Redesigning a nanobody against an Alicyclobacillus AIG2 family protein

A phenylalanine on a strand of the target, flanked by a second phenylalanine and a tryptophan, marked the site of a 122-residue nanobody. The target was an AIG2 family protein from Alicyclobacillus, or possibly one domain of it. Nothing was tested at the bench: all structures and effects on binding were computed.

Target sequence: MIYFAYGSCMNERDFRRTCPAAHMLCEDAILFGHRLAFNGYSAHRNGGVANIVPARGHTVHGVLWWVPDREVKRLDRREGAPHVYRRLFVFVRCAGEWEEAETYVLVHPLPYEIAPSDEYARIILGGIVNPTYRRRVEQHIARLREEDIHGTAITA

Starting nanobody: QVQLQESGGGLVQAGGSLRLSCAKSGRTDGISGSGWFRQAPGKEREFVAAIRKADDRTNYADSVKGRFTILRDKGMNTAYLQMNSLEPEDTAVYYCAAYERGYNGTLSKKFWGQGTQVTVSS

Predicted structure:
């Protein structure tokens, strides 16, 4: 399976706990027409979880993995597929070439975003190699944290 | 080797329709899907639509959703792009692509057609 990761699975150390035999094909792949959103909640992650949503003119950066067939069920289990996340195929651009990949999207996204935990955010940011995109994600997370501190109506 | 032949391009007025075809020949057994891409003058090639052989799942660029439909025949020997409600911004060279999904830690192998011109006049 060629897998596009845009959340914690971008982080090589973290991802290899699930898929130790995976091979990184691309460290900075671009998904067009989508934006990153933290519009899910996980008690395990203790906060908001990453998702992608359609958004004209926006991009999401991520990592392309080759996942051996024997490890695909482990990845599905990590994602709670098909009930929490579901598979979606996308085209991403890496080094000027277009690649078909599987990715995961929330089955039941919330109509609002929840700030990720500090630990989950650190794992995500640690997997982003593009400095401009990393800063954009940092600013997005910081905005969500500020909303939480000011008592914005965000519920678990 | 896989060879791709596009057809069905041309000149059309805004609001009109065209149907592109992509015929595949050669060793097609390894093809896992087909797609359409386009390139306007001075711009990079951009994704338009794709269809996967295994389950006929489709994906569309947001700019064409609801206006374009990708189709295929049995065996994935011919892919089609039905383009409705055409706009001047759809003017480009349209390329058919076919791909063999990468296995064993490799990227997909892609095959490209020569392109067919679509011109949408206002």
């Amino acid at each position: 399976m060629i897998y596009f990761a845009y959340g914690s699975c971008m982080n090589e150390r973290d991802f290899r706990r699930t898929c130790p035999a995976a091979h990184m094909l691309c460290e900075d792949a671009i998904l067009f027409g989508h934006r990153l959103a933290f519009n899910g909640y996980s008690a395990h992650r203790n906060g908001g979880v990453a998702n992608i949503v359609p958004a004209r003119g926006h991009t999401v950066h991520g990592v392309l993995w080759w996942v051996p067939d024997r490890e695909v069920k482990r990845l599905d289990r990590r994602e709670g597929a098909p009930h929490v996340y579901r598979r979606l195929f996308v085209f991403v651009r890496c080094a000027g070439e277009w690649e078909e990949a599987e990715t995961y999207v929330l089955v039941h996204p919330l109509p609002y975003e929840i700030a990720p935990s500090d630990e989950y955010a650190r794992i995500i940011l640690g997997g982003i190699v593009n400095p401009t995109y990393r800063r954009r994600v940092e600013q997005h997370i910081a905005r969500l944290r500020e909303e939480d501190i000011h008592g914005t109506a965000i519920t678990a | 080797q896989v060879q791709l032949q596009e057809s069905g391009g041309g000149l059309v007025q805004a609001g009109g329709s065209l149907r592109l075809s992509c015929a595949k020949s050669g060793r097609t057994d390894g093809i896992s899907g087909s797609g359409w891409f386009r390139q306007a003058p001075g711009k990079e090639r951009e994704f338009v639509a794709a269809i996967r052989k295994a389950d006929d799942r489709t994906n569309y660029a947001d700019s064409v959703k609801g206006r374009f439909t990708i189709l295929r025949d049995k065996g994935m020997n011919t892919a089609y792009l039905q383009m409705n409600s055409l706009e001047p911004e759809d003017t480009a060279v349209y390329y058919c692509a076919a791909y063999e999904r990468g296995y064993n830690g490799t990227l997909s192998k892609k095959f490209w057609g020569q392109g067919t011109q679509v011109t949408v006049s206002s």

Residues are numbered sequentially along each chain, without an antibody numbering scheme. The target's central phenylalanine, F91, formed an aromatic patch with F89 and W98, covered by the binder's F37, F47, A50 and Y99. Nearby, the target's acidic E99, E100 and E102 paired with the binder's K110, R101 and R52. Each variant was built on the best design so far, called the reference, and compared with it.

The sequence containing T58→I + N104→W was predicted to bind more loosely than the starting design. Binder position 58, in CDR2, only grazed the target's F89, and position 104, in CDR3, only grazed its W66. The larger, more hydrophobic replacements made no firmer contact, so the contacts did not explain the loss. Both changes were dropped.

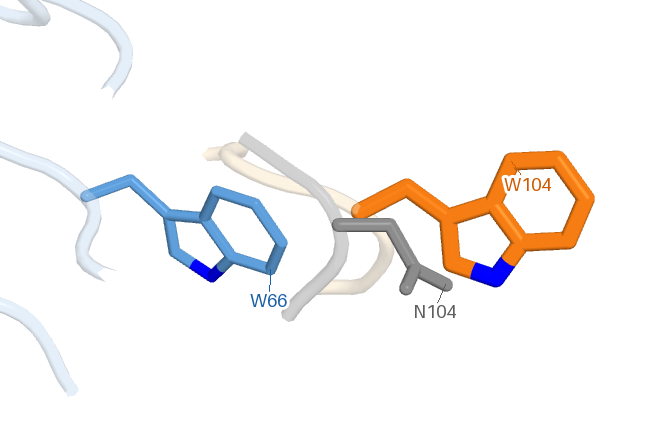
N104→W beside the target's W66, with the old side chain in gray, the new one in orange and target residues in blue. Here and below, any dashes link polar atoms that lie close in one sampled model; only those that persist from model to model count as bonds in the text.

The pair Y99→F + G105→R, both in CDR3, outperformed the reference in the prediction. Without the tyrosine hydroxyl, binder residue 99 lost its hydrogen bond and packing with the target's E100 but kept its ring against F91. Arginine 105 lay against the target's H23 and W66, which glycine had hardly reached, as its long, flat-tipped side chain is well shaped to do. The binder's N104 also settled against W66, while its K110 lost hold of W98. Neither change could be credited alone, and both entered the reference.

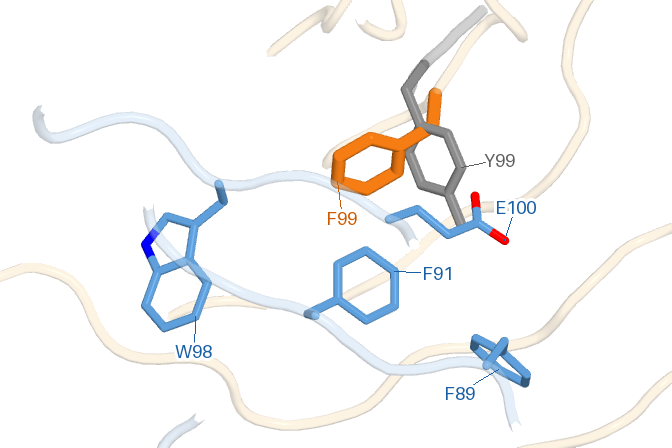
Y99→F with the target's F89, F91, W98 and E100.

With S108→H, computed binding improved. This CDR3 serine had formed a hydrogen bond to the target's E99, whereas histidine rested against I2. An unfavorable approach between the binder's R57 and the target's R86, both positive, also eased. A side chain larger than serine may have filled this edge of the interface better. H108 was carried forward.

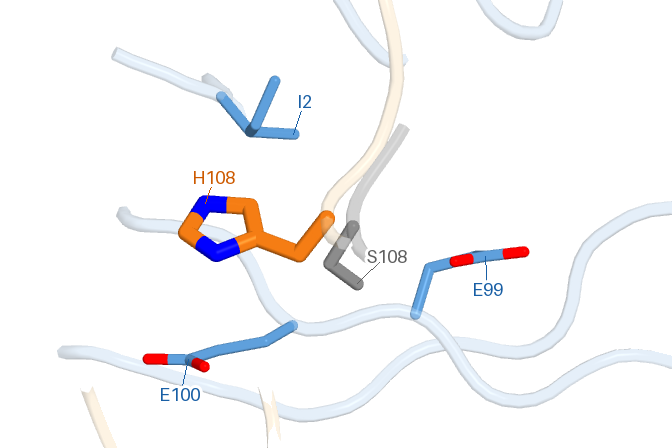
S108→H with the target's I2, E99 and E100.

For binding to the target, L107→D was predicted to be severely detrimental. The CDR3 leucine had nestled against the target's I2, L25 and E99, and with aspartate the complex could not be modelled reliably. A short, charged side chain probably suited neither the hydrophobic pair nor the like-charged glutamate. The reference kept L107.

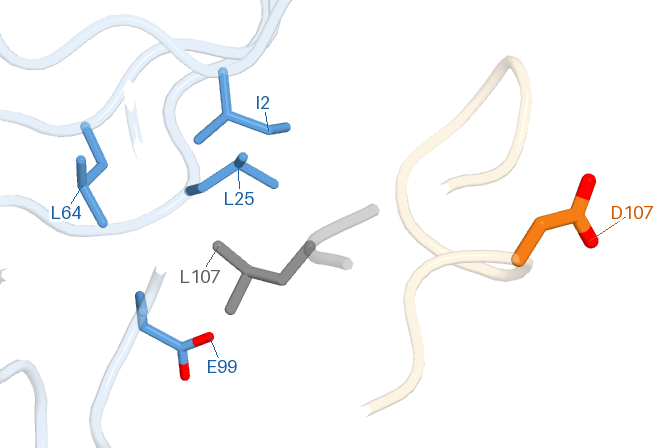
L107→D, laid onto the earlier design's pose, with the target's I2, L25, L64 and E99.

Were the binder to take on G33→S, the expected result would be an improvement in binding. Glycine at this CDR1 position had made no lasting contact. Serine formed a hydrogen bond to the target's E100, as did its binder neighbor S32, and the binder's F99 gained contact with the target's W98 and E99. Replacing a flexible glycine with a small side chain may have steadied the loop and its surroundings. S33 joined the reference.

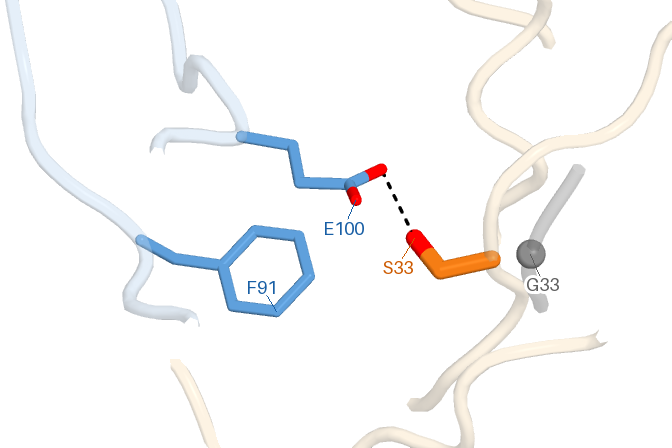
G33→S with the target's F91 and E100.

Edited by I51→M, the binder was predicted to bind about as strongly as before. This CDR2 isoleucine only brushed the target's F89, and methionine made no consistent contact, so there seemed little to lose. The reference stayed as it was.

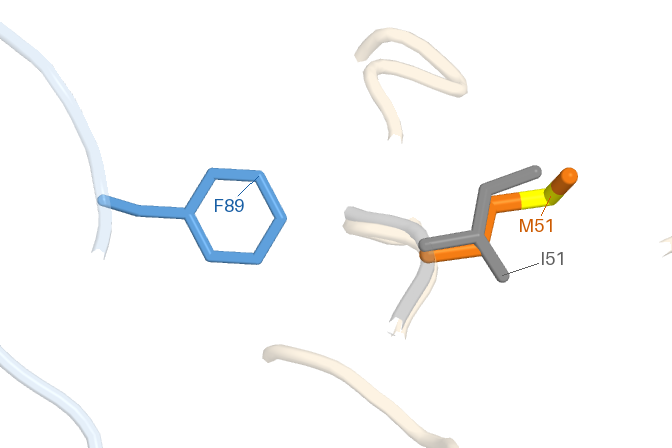
I51→M near the target's F89.

The sequence containing A50→V + F99→G bound far more loosely in the model. The binder's A50, in CDR2, had touched the target's F89 and F91, but valine retained only F91. Glycine 99 gave up all the phenylalanine's contacts, with the target's F91, W98, E99 and E100. The binder's L107 and H108 also left I2, and its S32 lost the bond to E100, although H108 gained one. Removing a central ring was plausibly costly, but this variant could not apportion the blame. It was discarded.

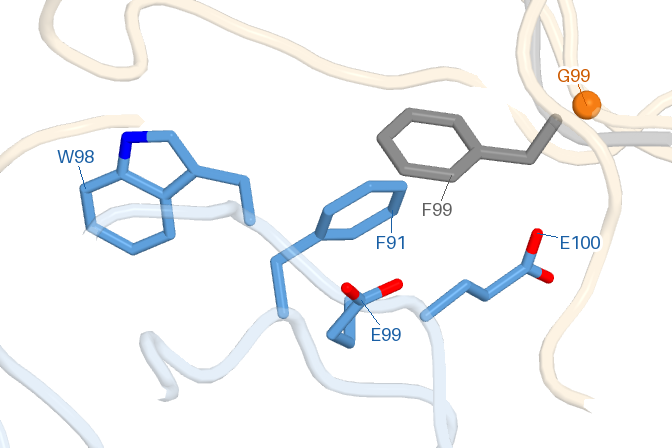
F99→G with the target's F91, W98, E99 and E100.

H108→N roughly matched the reference in predicted binding. Histidine by now touched the target's I2 and E100. Asparagine stayed against E100 and formed hydrogen bonds to E99 and E100 involving backbone atoms, while both it and the binder's L107 lost I2. Polar contacts apparently made up for the lost packing, so the histidine ring was not essential. H108 remained.

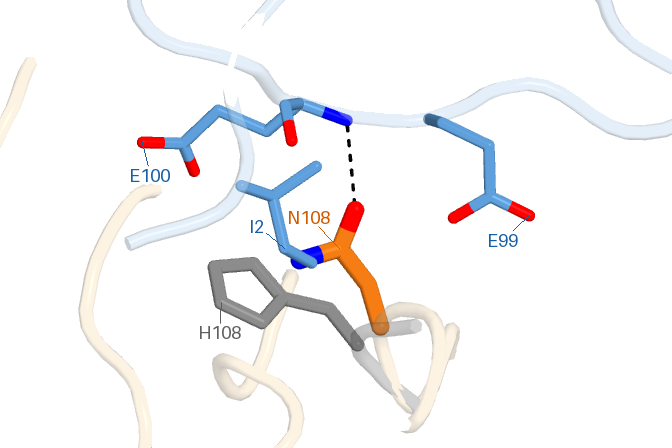
H108→N with the target's I2, E99 and E100.

With A50→V alone, computed binding weakened sharply. Valine still touched the target's F89 and F91, but the binder's surrounding contacts suffered: N59 no longer packed against F89, F99 left W98, and S32 lost its bond to E100. A new salt bridge from the binder's R101 to the target's D69 did not compensate. The branched side chain probably held the two surfaces apart where only a methyl group fitted. This change could thus have accounted for the earlier loss with F99→G. A50 stayed.

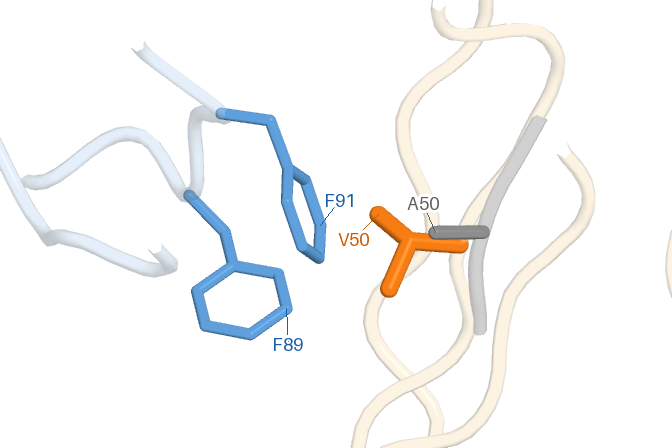
A50→V against the target's F89 and F91.

S33→A was predicted to be neutral. Alanine could not form serine's hydrogen bond to the target's E100 and only skimmed F91 and E100. This suggested that the earlier gain came from replacing glycine more than from the hydroxyl. The reference retained S33.

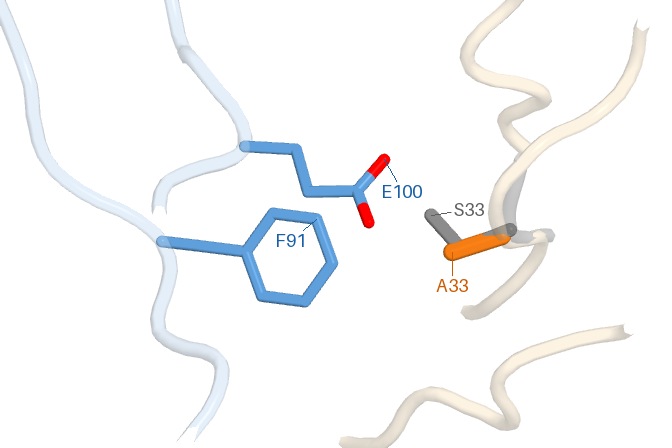
S33→A with the target's F91 and E100.

Were the binder to take on R52→M, essentially no change in binding would be expected. The CDR2 arginine had lain against the target's F89 and formed a salt bridge with E102. Methionine preserved the packing, while the binder's R57 took over the salt bridge and also met F89, and its D62 reached the target's P54. The neighboring arginine may have covered for the missing charge. The change was not kept.

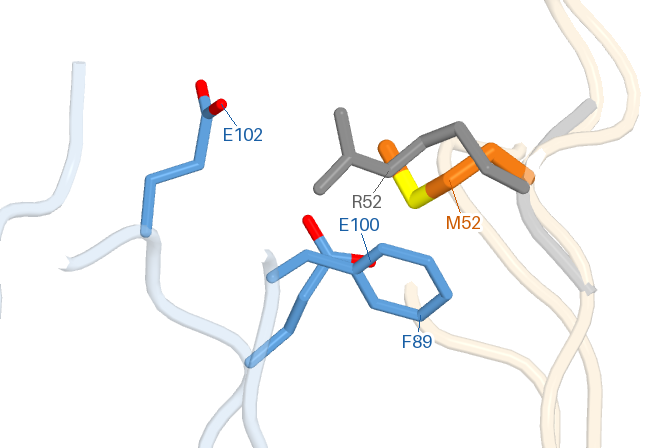
R52→M with the target's F89, E100 and E102.

Edited by R52→H, the binder was again modelled as binding about equally well. Histidine stayed against the target's F89, and this time nothing replaced the bridge to E102. Covering F89 therefore seemed to matter more here than charge. R52 remained in the reference.

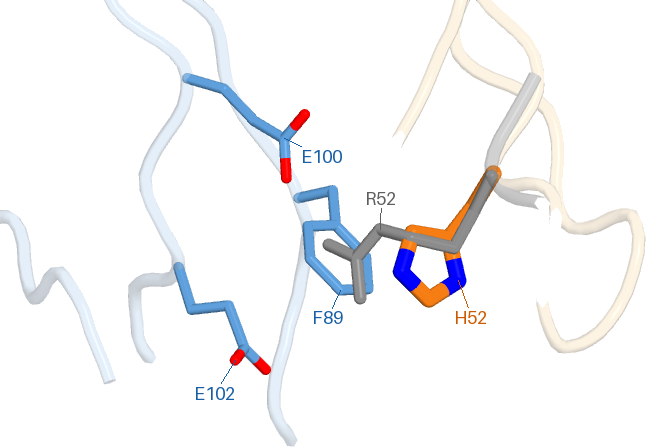
R52→H with the target's F89, E100 and E102.

The sequence containing only T58→I bound with much the same predicted tightness. Both side chains merely grazed the target's F89. This pointed to N104→W as the likelier cause of the first variant's loss, though the reference had changed in between. T58 was retained.

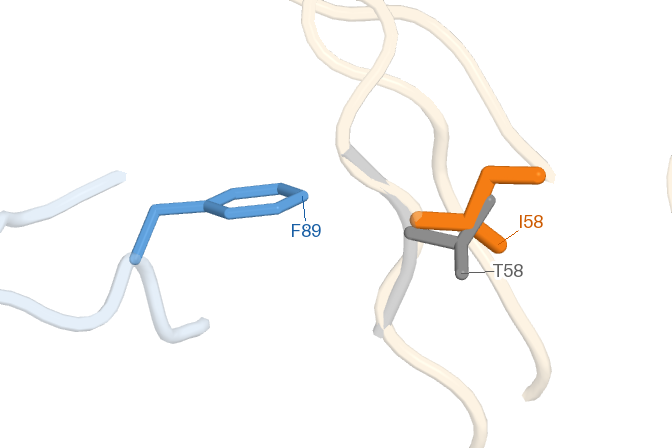
T58→I near the target's F89.

The pair R52→G + F99→W underperformed the reference in the prediction. Glycine 52 lost the bridge to the target's E102 and most of the contact with F89. Tryptophan 99 kept the target's F91, W98 and E100 but not E99. The binder's R45 and F47 lost W98 and its A50 lost F89, while its R57 picked up E102 but came near the target's like-charged R87. Uncovering F89, crowding the patch with a larger ring, or both could have been responsible. Neither change was adopted.

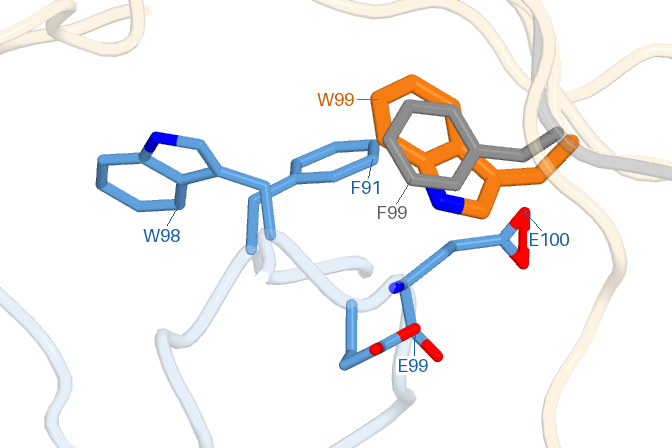
F99→W with the target's F91, W98, E99 and E100.

With A50→Y + N59→F, computed binding fell steeply. Tyrosine 50 still touched the target's F89 and F91. The CDR2 asparagine had leaned on F89 and hydrogen-bonded to its backbone, whereas phenylalanine made no stable contact. The binder's S32, R52 and F99 also lost their links to E100, E102 and W98, respectively. Crowding at position 50 would agree with the valine result, but the lost backbone bond may have contributed too. The variant was set aside.

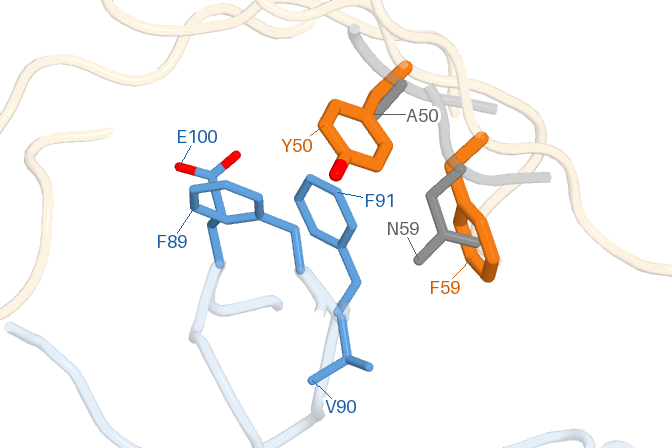
A50→Y + N59→F with the target's F89, V90, F91 and E100.

The best design overall carried G33→S + Y99→F + G105→R + S108→H. It was predicted to bind far better than the start, with a confidently modelled interface.

Final nanobody: QVQLQESGGGLVQAGGSLRLSCAKSGRTDGISSSGWFRQAPGKEREFVAAIRKADDRTNYADSVKGRFTILRDKGMNTAYLQMNSLEPEDTAVYYCAAFERGYNRTLHKKFWGQGTQVTVSS

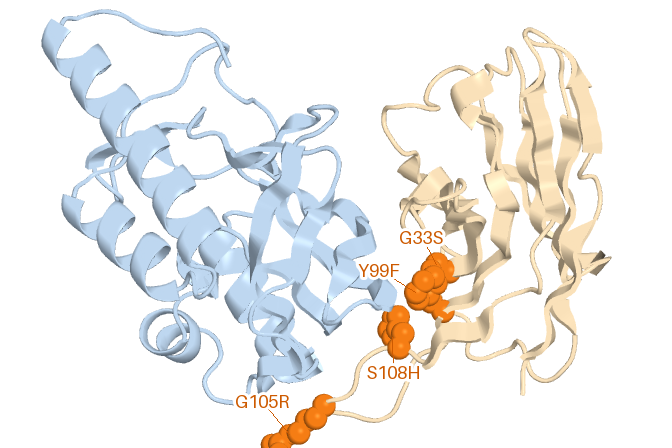
The final complex, with the target in pale blue, the binder in pale orange and side chains that differ from the start as orange spheres.

Against this target, the predictions favored close coverage of F89, F91 and W98. The binder supplied it with aromatic F37, F47 and F99 around a small A50, with N59 bonded to the backbone of F89, although the framework rings were never varied and positions 59 and 99 changed only in pairs. The predictions also favored hydrophobic leucine at binder position 107 against the target's I2 and L25, serine or alanine at 33, and histidine or asparagine at 108. Arginine at 105, against the target's H23 and W66, was favored together with F99. Binder position 52 accepted varied side chains that covered F89, and positions 51 and 58 tolerated the swaps tried. The clearest things to avoid were added bulk at 50 and a negative charge at 107, followed less certainly by tryptophan at 104 and the pairing of glycine at 52 with tryptophan at 99.